The surface this binder covered was a long, mostly hydrophobic strip across the helices of a WXG100 family type VII secretion target from Eubacterium. Phenylalanines, leucines and isoleucines ran down its middle, with lysines and a glutamate along one edge.

Target sequence: MAIGGNIGISSEVLQEKASQFGAKAEEFESLVGEMRNMVNSLEEGWAGNAFQSFVTQFEGLEPSFNATRDLIIQIQQALINAEASYTEFDQQMASAGR

The starting design was a 79-residue minibinder: MAKKKIKKSEFEEEEEELEKIKEKLPGDDFDEILDAALDAIDKAMDSFKKGKLLSEESLETQQKGLKLVLEEIEKKLKE

Structure prediction before any mutation:
């Protein structure tokens, strides 16, 4: 069991949170991908004016979807880095005590 | 009849989630800040699954909250 230092959170909890953010990023990307597949399928069939408005809105929002996903991934990576730093600190303390 | 209230209420719910993140950042338990961010992401995805397109404004609001969380994590790593 690693002792959490300056953040006030244990290494195990950091790992759990990083996994949760990673899972959320994957879920978010999957939902956007499902919407893209739906849009592509309907464009081939041409469903009408209401559908075309939906397609235009989705395509305009896609960069914002990607930016949101990227931020979730950056949070995941920051938590992974924090956990790795605590592990290195614990190992150094153990070595120094020998 | 109540469309403005309903629209305003849904937008206000997203603003309330952002305010909760902002309120928790200064001096709050870091674990709770992470949980609030996860909850905000879940609520955004739930709206998405119900066939509501997220507005650009709503996505920008969520991005601001996530940036605050990222900044707090990086700040604590420097300590």
């Amino acid at each position: 069991m690693a002792i959490g230092g300056n953040i006030g959170i244990s290494s195990e909890v950091l790992q759990e949170k990083a996994s949760q953010f990673g899972a959320k990023a994957e879920e978010f990307e999957s939902l956007v991908g499902e919407m893209r597949n739906m849009v592509n399928s309907l464009e081939e069939g041409w469903a009408g004016n209401a559908f075309q408005s939906f397609v235009t809105q989705f395509e305009g929002l896609e960069p914002s979807f990607n930016a949101t996903r990227d931020l979730i991934i950056q949070i995941q990576q920051a938590l992974i880095n924090a956990e790795a730093s605590y592990t290195e600190f614990d190992q150094q303390m153990a070595s120094a005590g020998r | 009849m109540a469309k403005k209230k309903i629209k305003k209420s849904e937008f206000e719910e997203e603003e309330e989630e952002l305010e909760k993140i902002k309120e928790k950042l200064p001096g709050d338990d870091f674990d709770e800040i992470l949980d609030a961010a996860l909850d905000a992401i879940d609520k955004a995805m739930d709206s998405f699954k119900k066939g509501k397109l997220l507005s650009e404004e709503s996505l920008e609001t969520q991005q601001k909250g996530l940036k605050l969380v990222l900044e707090e994590i990086e700040k604590k790593l420097k300590e």

The binder's second helix lay along the target from Lys17 to Leu31, and its third helix ran back along the target from Leu61 to Ala82. All structures and outcomes here are computed predictions, untested by experiment. Each mutant was made from the best design so far, called the reference, and compared with it. Substitutions were carried forward only when a mutant ranked higher.

The first mutant, Phe30His with Asp31Asn and Leu59Arg, ranked lower than the starting design. Phe30 had rested on the target's Ile7 and Ile9, Asp31 had formed a salt bridge with its Lys17, and Leu59 had met its Ser64 and Phe65. The mutant could not be placed reliably, but making two hydrophobic contacts polar while removing a charge pair was a plausible cause.

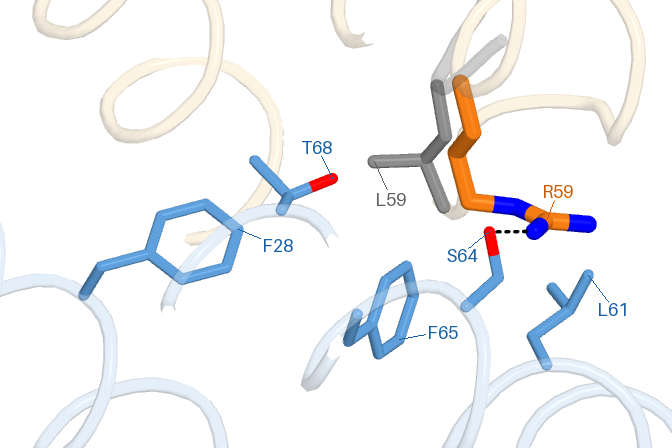
Leu59Arg near target Leu61, Ser64 and Phe65, with the old side chain in gray, the new one in orange and the target's residues in blue. Here and below, any dashes link polar atoms that lie close in one sampled model; the text counts only contacts that most of the models share.

With Leu34Phe and Asp42Lys, predicted affinity decreased. In the second helix, Leu34 had nestled among the target's Lys17, Phe21 and Leu79, while Asp42 paired with its Lys24. No dependable structure emerged, so crowding by the ring and repulsion between lysines remained only possibilities.

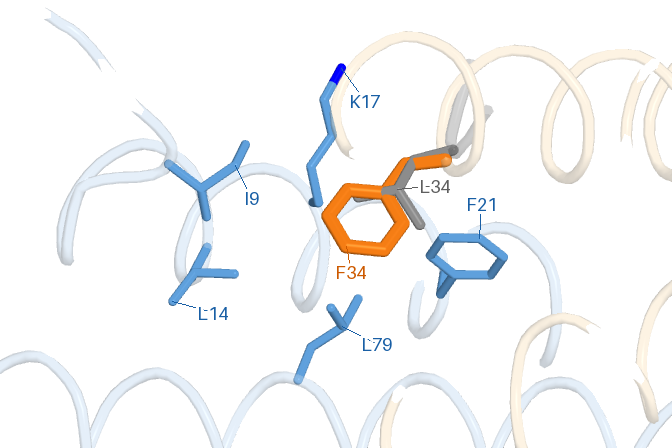
Leu34Phe among the target's Lys17, Phe21 and Leu79.

Phe30Leu alone left the ranking about the same. The ring had covered the target's Ile7 and Ile9, whereas leucine only grazed Ile9. This loop of the target apparently did not require an aromatic partner.

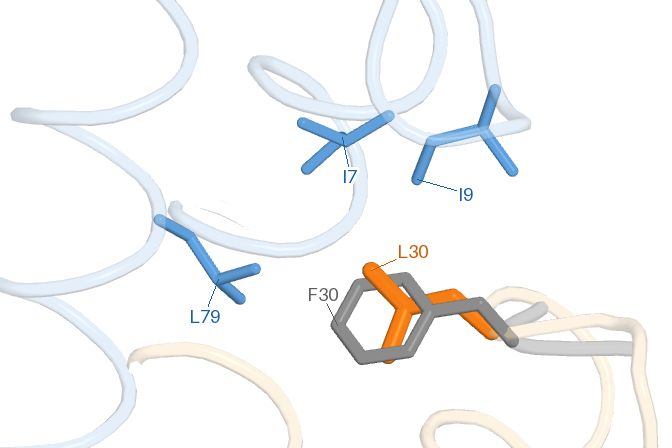
Phe30Leu beside target Ile7, Ile9 and Leu79.

Asp31Tyr with Ile41Leu also ranked level with the reference. Tyrosine exchanged the salt bridge to target Lys17 for contact with target Val13. Leucine kept the target's Ile72 but let go of its Phe21 and Lys24. Nearby, binder Met45 gained target Lys24 and binder Lys49 lost target Leu31, so gains and losses may have balanced.

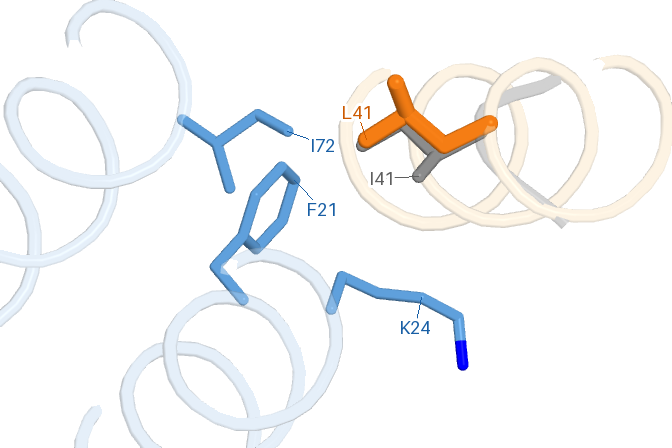
Ile41Leu with the target's Phe21, Lys24 and Ile72.

Pairing Ser55Tyr with Glu79Thr decreased predicted affinity sharply. Ser55, in the loop between the binding helices, had only brushed target Leu61, and the terminal Glu79 had made a backbone hydrogen bond to target Asn6. Such modest contacts did not explain so large a drop, and the mutant gave no trustworthy pose to inspect.

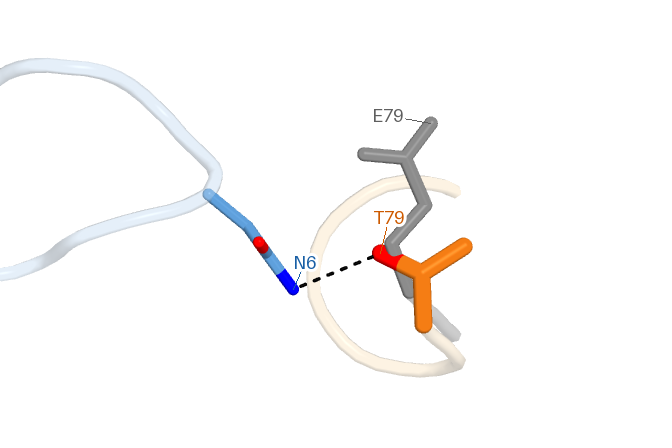
Glu79Thr next to target Asn6.

Ile41Leu, Leu70Tyr and Leu77Phe together made little difference to predicted affinity. On the third helix, the new rings kept the old contacts and reached farther, Tyr70 to target Ala78 and Phe77 to target Leu14. However, Leu41 lost target Phe21, and the binder's Phe48 and Glu56 lost target Phe65 and Leu61, respectively.

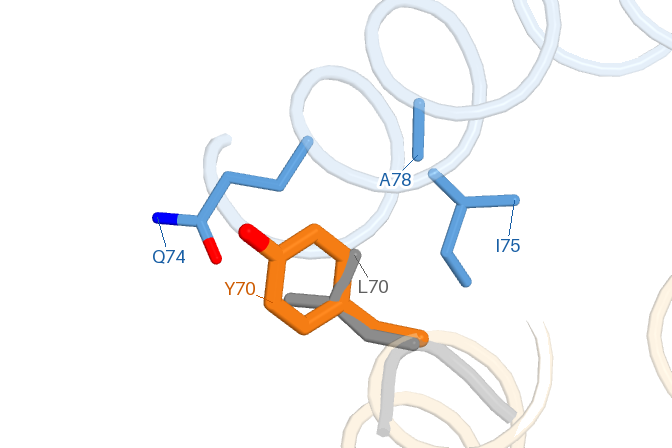
Leu70Tyr alongside target Gln74, Ile75 and Ala78.

The mutant carrying Leu54Phe and Ile73Phe ranked about even with the reference. Phe54 settled against the target's Met35 and Phe65, where leucine had made only glancing contacts. Phe73 extended beyond the target's Ala78 and Leu79 to its Ile7, Leu14 and Ala82. Yet the binder's Leu34, Ile41 and Phe48 each lost hydrophobic contact, suggesting that added bulk merely redistributed the packing.

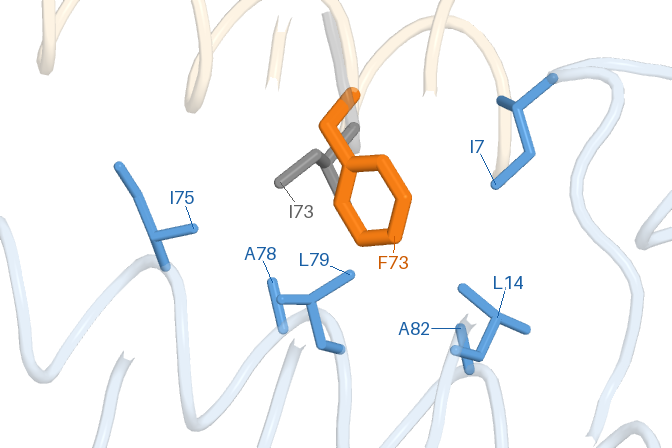
Ile73Phe amid target Ile7, Leu14, Ala78, Leu79 and Ala82.

Predicted affinity held steady with Met45Ile. The shorter, branched side chain kept the target's Glu27 and Leu31 but no longer reached its Phe28. Target Glu27 also gained a salt bridge with binder Lys49 and was no longer close to the like charge of binder Asp42, which may have compensated.

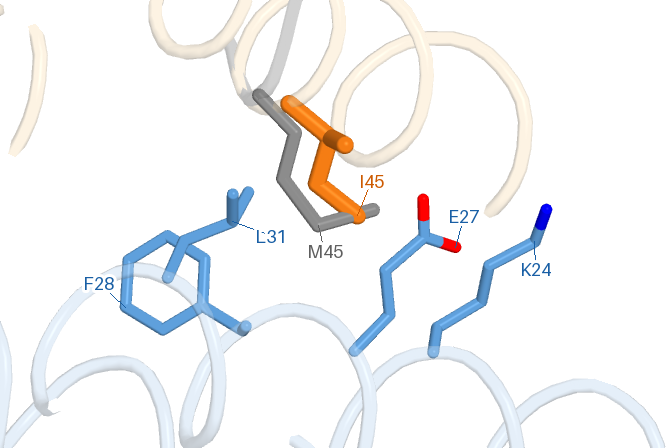
Met45Ile facing target Glu27, Phe28 and Leu31.

Phe30Val, Leu34Phe and Leu38Glu produced a mutant that ranked far lower. The original side chains had covered the target from Ile7 and Ile9 across to Phe21, which both leucines touched. A carboxylate beside that ring would probably be costly to bury, but with three substitutions and an uncertain pose, none could be singled out.

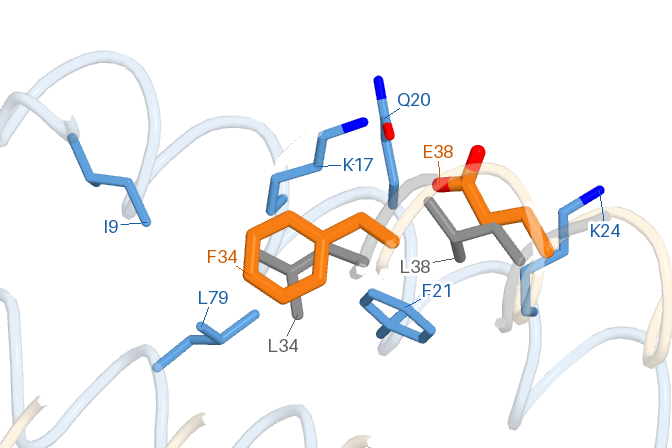
Leu34Phe and Leu38Glu around target Lys17, Gln20 and Phe21.

Combining Leu53Asp, Leu54Lys and Leu66Ala lowered the ranking. Leu53 had leaned on target Phe54, Leu54 had skimmed target Leu61 and Phe65, and Leu66 had sat against target Leu71 and Ile75. The new complex was not modelled with confidence, though charging the loop and shortening position 66 presumably removed useful hydrophobic surface.

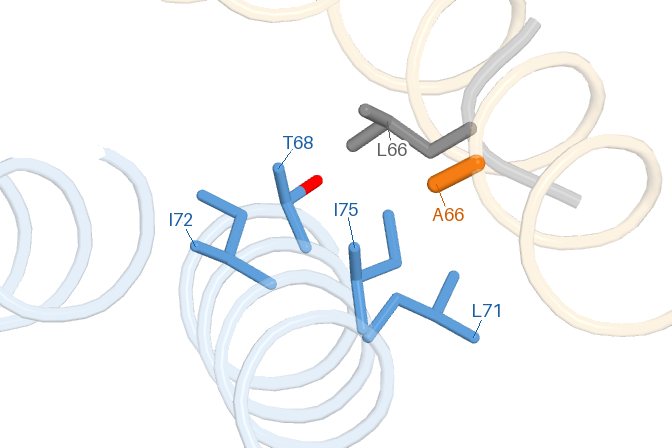
Leu66Ala opposite target Leu71, Ile72 and Ile75.

Ala37Val with Leu38Phe decreased predicted affinity. Both original residues had touched target Phe21, and Leu38 had also met target Gln20. Enlarging two neighbors over the same ring may have overfilled the space, although no reliable pose was available to show it.

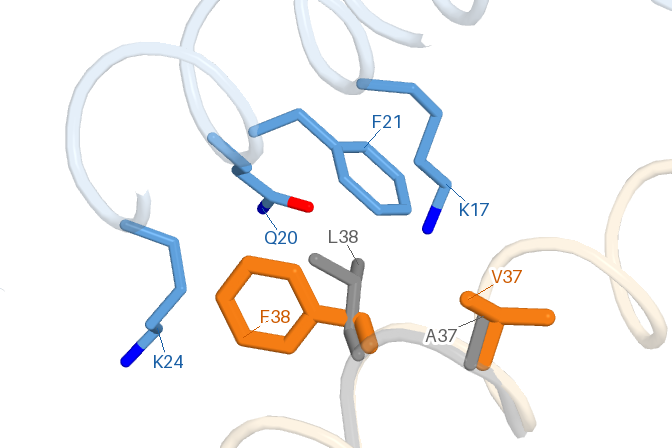
Ala37Val and Leu38Phe near target Gln20 and Phe21.

Met45Ile with Glu79Ser ranked higher and became the reference. Ile45 lay against the target's Lys24, Glu27 and Phe28, where methionine had met Glu27, Phe28 and Leu31, and binder Lys49 again bridged to Glu27. Ser79 lost the hydrogen bond to target Asn6, and binder Glu56 left target Leu61. Since Met45Ile alone had been neutral, the gain seemed to need Ser79, by itself or in combination, for reasons the contacts did not reveal.

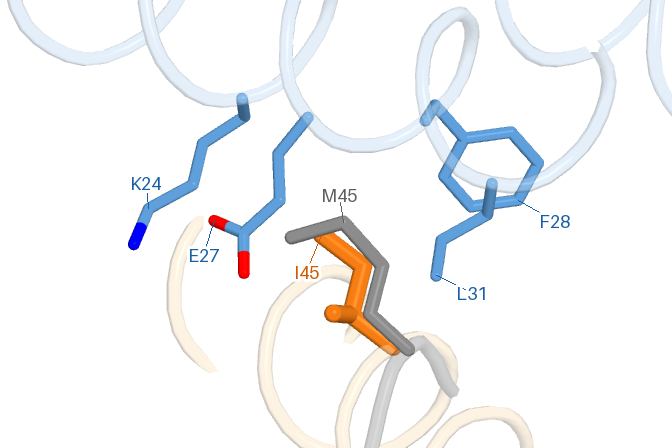
Met45Ile with target Lys24, Glu27, Phe28 and Leu31.

Asp31Trp and Leu38Trp brought a large decrease in predicted affinity. In this reference, Asp31 touched target Ile9 and Leu38 covered target Gln20 and Phe21. The mutant found no convincing position on the target, perhaps because two indole rings kept the second helix from lying close.

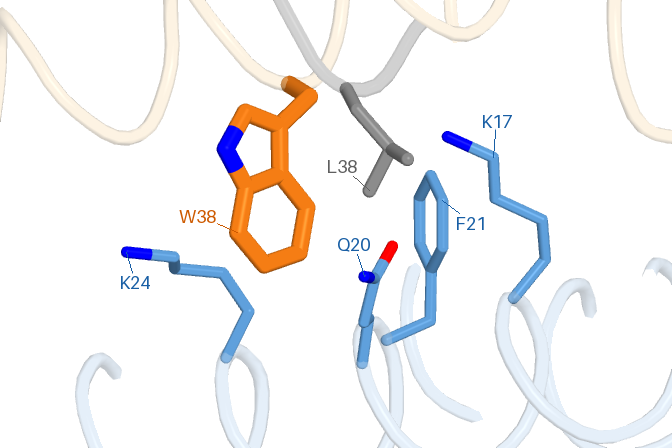
Leu38Trp beside target Lys17, Gln20, Phe21 and Lys24.

Leu34Val on its own ranked lower. Valine still met the target's Lys17 and Phe21 but fell short of its Leu79, and farther away binder Leu53 lost target Met35. Leucine's extra length appeared to matter here, letting one side chain span both target helices.

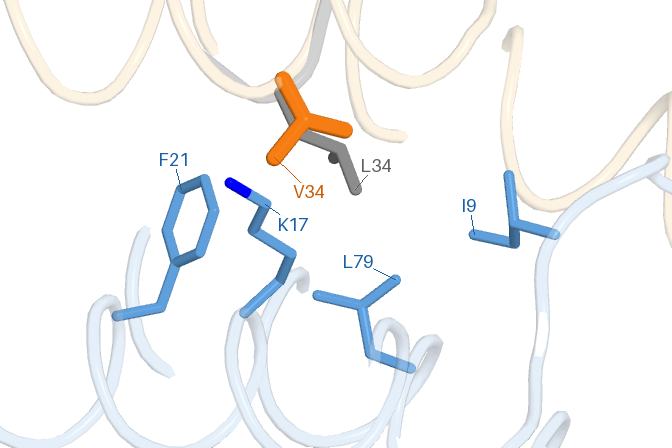
Leu34Val among target Lys17, Phe21 and Leu79.

Asp35Leu with Ile41Met ranked far below the reference. Leu35 could not replace aspartate's salt bridge to target Lys17, although binder Asp31 picked one up. Met41 kept isoleucine's partners and added target Phe28, but the binder's Phe30 and Leu34 lost target Leu79, and Asp42 stopped packing against target Lys24. Either the missing charge or the shifted packing could have been responsible.

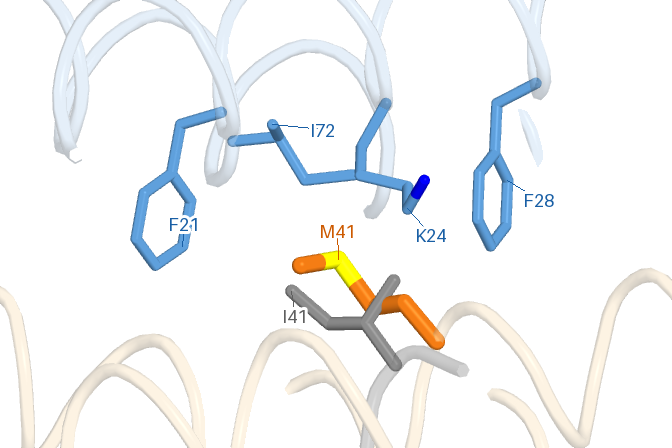
Ile41Met with target Phe21, Lys24, Phe28 and Ile72.

Phe48Leu increased predicted affinity and was carried into the reference. Late in the second helix, the ring had contacted the target's Leu31, Met35 and Phe65. Leucine kept Leu31 and Phe65 and traded Met35 for target Phe28. A smaller aliphatic side chain probably fitted more easily between the target's own rings.

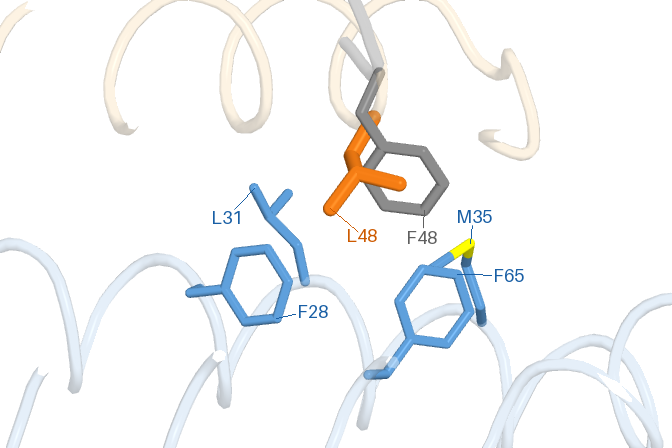
Phe48Leu amid target Phe28, Leu31, Met35 and Phe65.

With Leu34Glu, Asp42Lys and Ser55Leu, predicted affinity decreased steeply. Ser55 had hardly engaged target Leu61, but Leu34 had occupied the hydrophobic site by target Phe21 and Leu79, and Asp42 had paired with target Lys24. A buried charge and a reversed one were both likely liabilities, though the mutant's placement was too uncertain to confirm either.

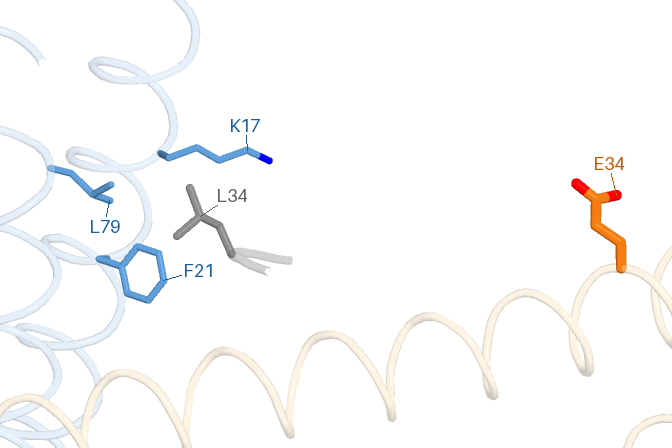
Leu34Glu, laid onto the earlier design's pose, with target Lys17, Phe21 and Leu79.

Phe30Leu, Leu54Pro and Leu66His together ranked higher, and all three entered the reference. Position 30 shifted from target Ile9 to Ile7. Pro54 rested on target Phe65, where leucine had only brushed target Leu61, and binder Glu56 regained Leu61. His66 kept the target's Leu71 and Ile75 and added its Ile72. Proline may have steadied the loop while histidine filled more space, but neither was tested alone, and Phe30Leu had been neutral in the starting design.

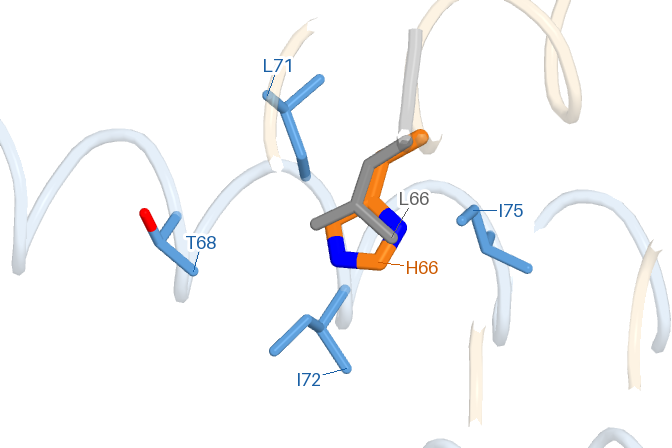
Leu66His facing target Thr68, Leu71, Ile72 and Ile75.

Leu38Tyr with Asp42Val ranked lower. Tyrosine met the same target residues as leucine, Gln20, Phe21 and Lys24, while valine still touched Lys24 but could not form aspartate's salt bridge. Binder Leu48 also lost target Leu31, and binder Leu53 lost target Met35. The missing charge pair, the added bulk or both may have caused the decline.

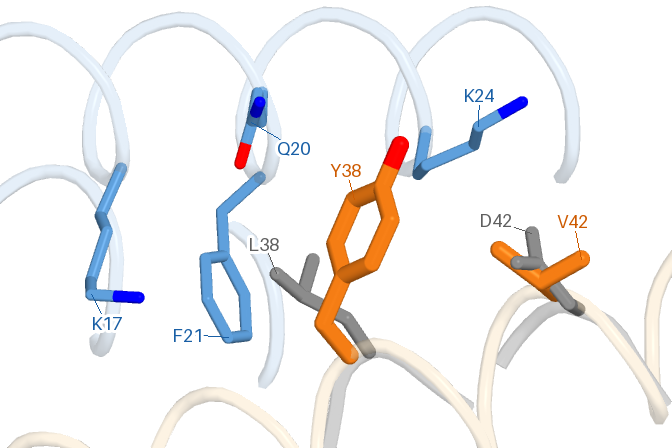
Leu38Tyr and Asp42Val beside target Gln20, Phe21 and Lys24.

The best design overall carried Phe30Leu, Met45Ile, Phe48Leu, Leu54Pro, Leu66His and Glu79Ser. It ranked far higher than the starting design, and its interface was predicted with confidence.

Final sequence: MAKKKIKKSEFEEEEEELEKIKEKLPGDDLDEILDAALDAIDKAIDSLKKGKLPSEESLETQQKGHKLVLEEIEKKLKS

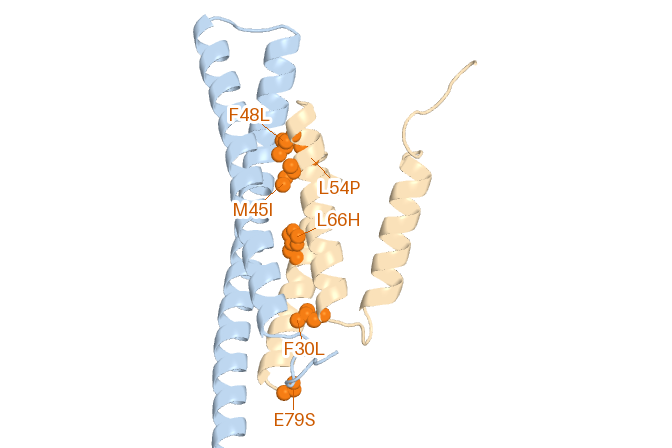
The whole final complex, with the target in pale blue, the binder in pale orange and the side chains that differ from the start as orange spheres.

Against this target, the predictions favored a continuous stripe of modestly sized hydrophobic side chains. The binder's Leu34, Ala37, Leu38 and Ile41 surrounded target Phe21, while Ile45 and Leu48 covered target Phe28 and Leu31. The clearest preferences were for leucine over valine at 34 and leucine over phenylalanine at 48. The binder's Leu53, Pro54 and Leu59 continued the stripe around target Phe65, and its His66, Val69, Leu70 and Ile73 covered the target from Leu71 to Leu79.

Along the edges, the favored design matched polar partners: binder Asp31 and Asp35 with target Lys17, Asp42 with target Lys24, Lys49 with target Glu27, and the unvaried Gln63 with target Ser64 and Thr68. Binder positions 30 and 31 tolerated some change, and rings at 70, 73 and 77 were accepted without benefit. With the caution that most evidence came from combined substitutions, the predictions favored keeping the acids at 35 and 42, keeping charges out of the hydrophobic stripe, and avoiding aromatic bulk at 34 and 38.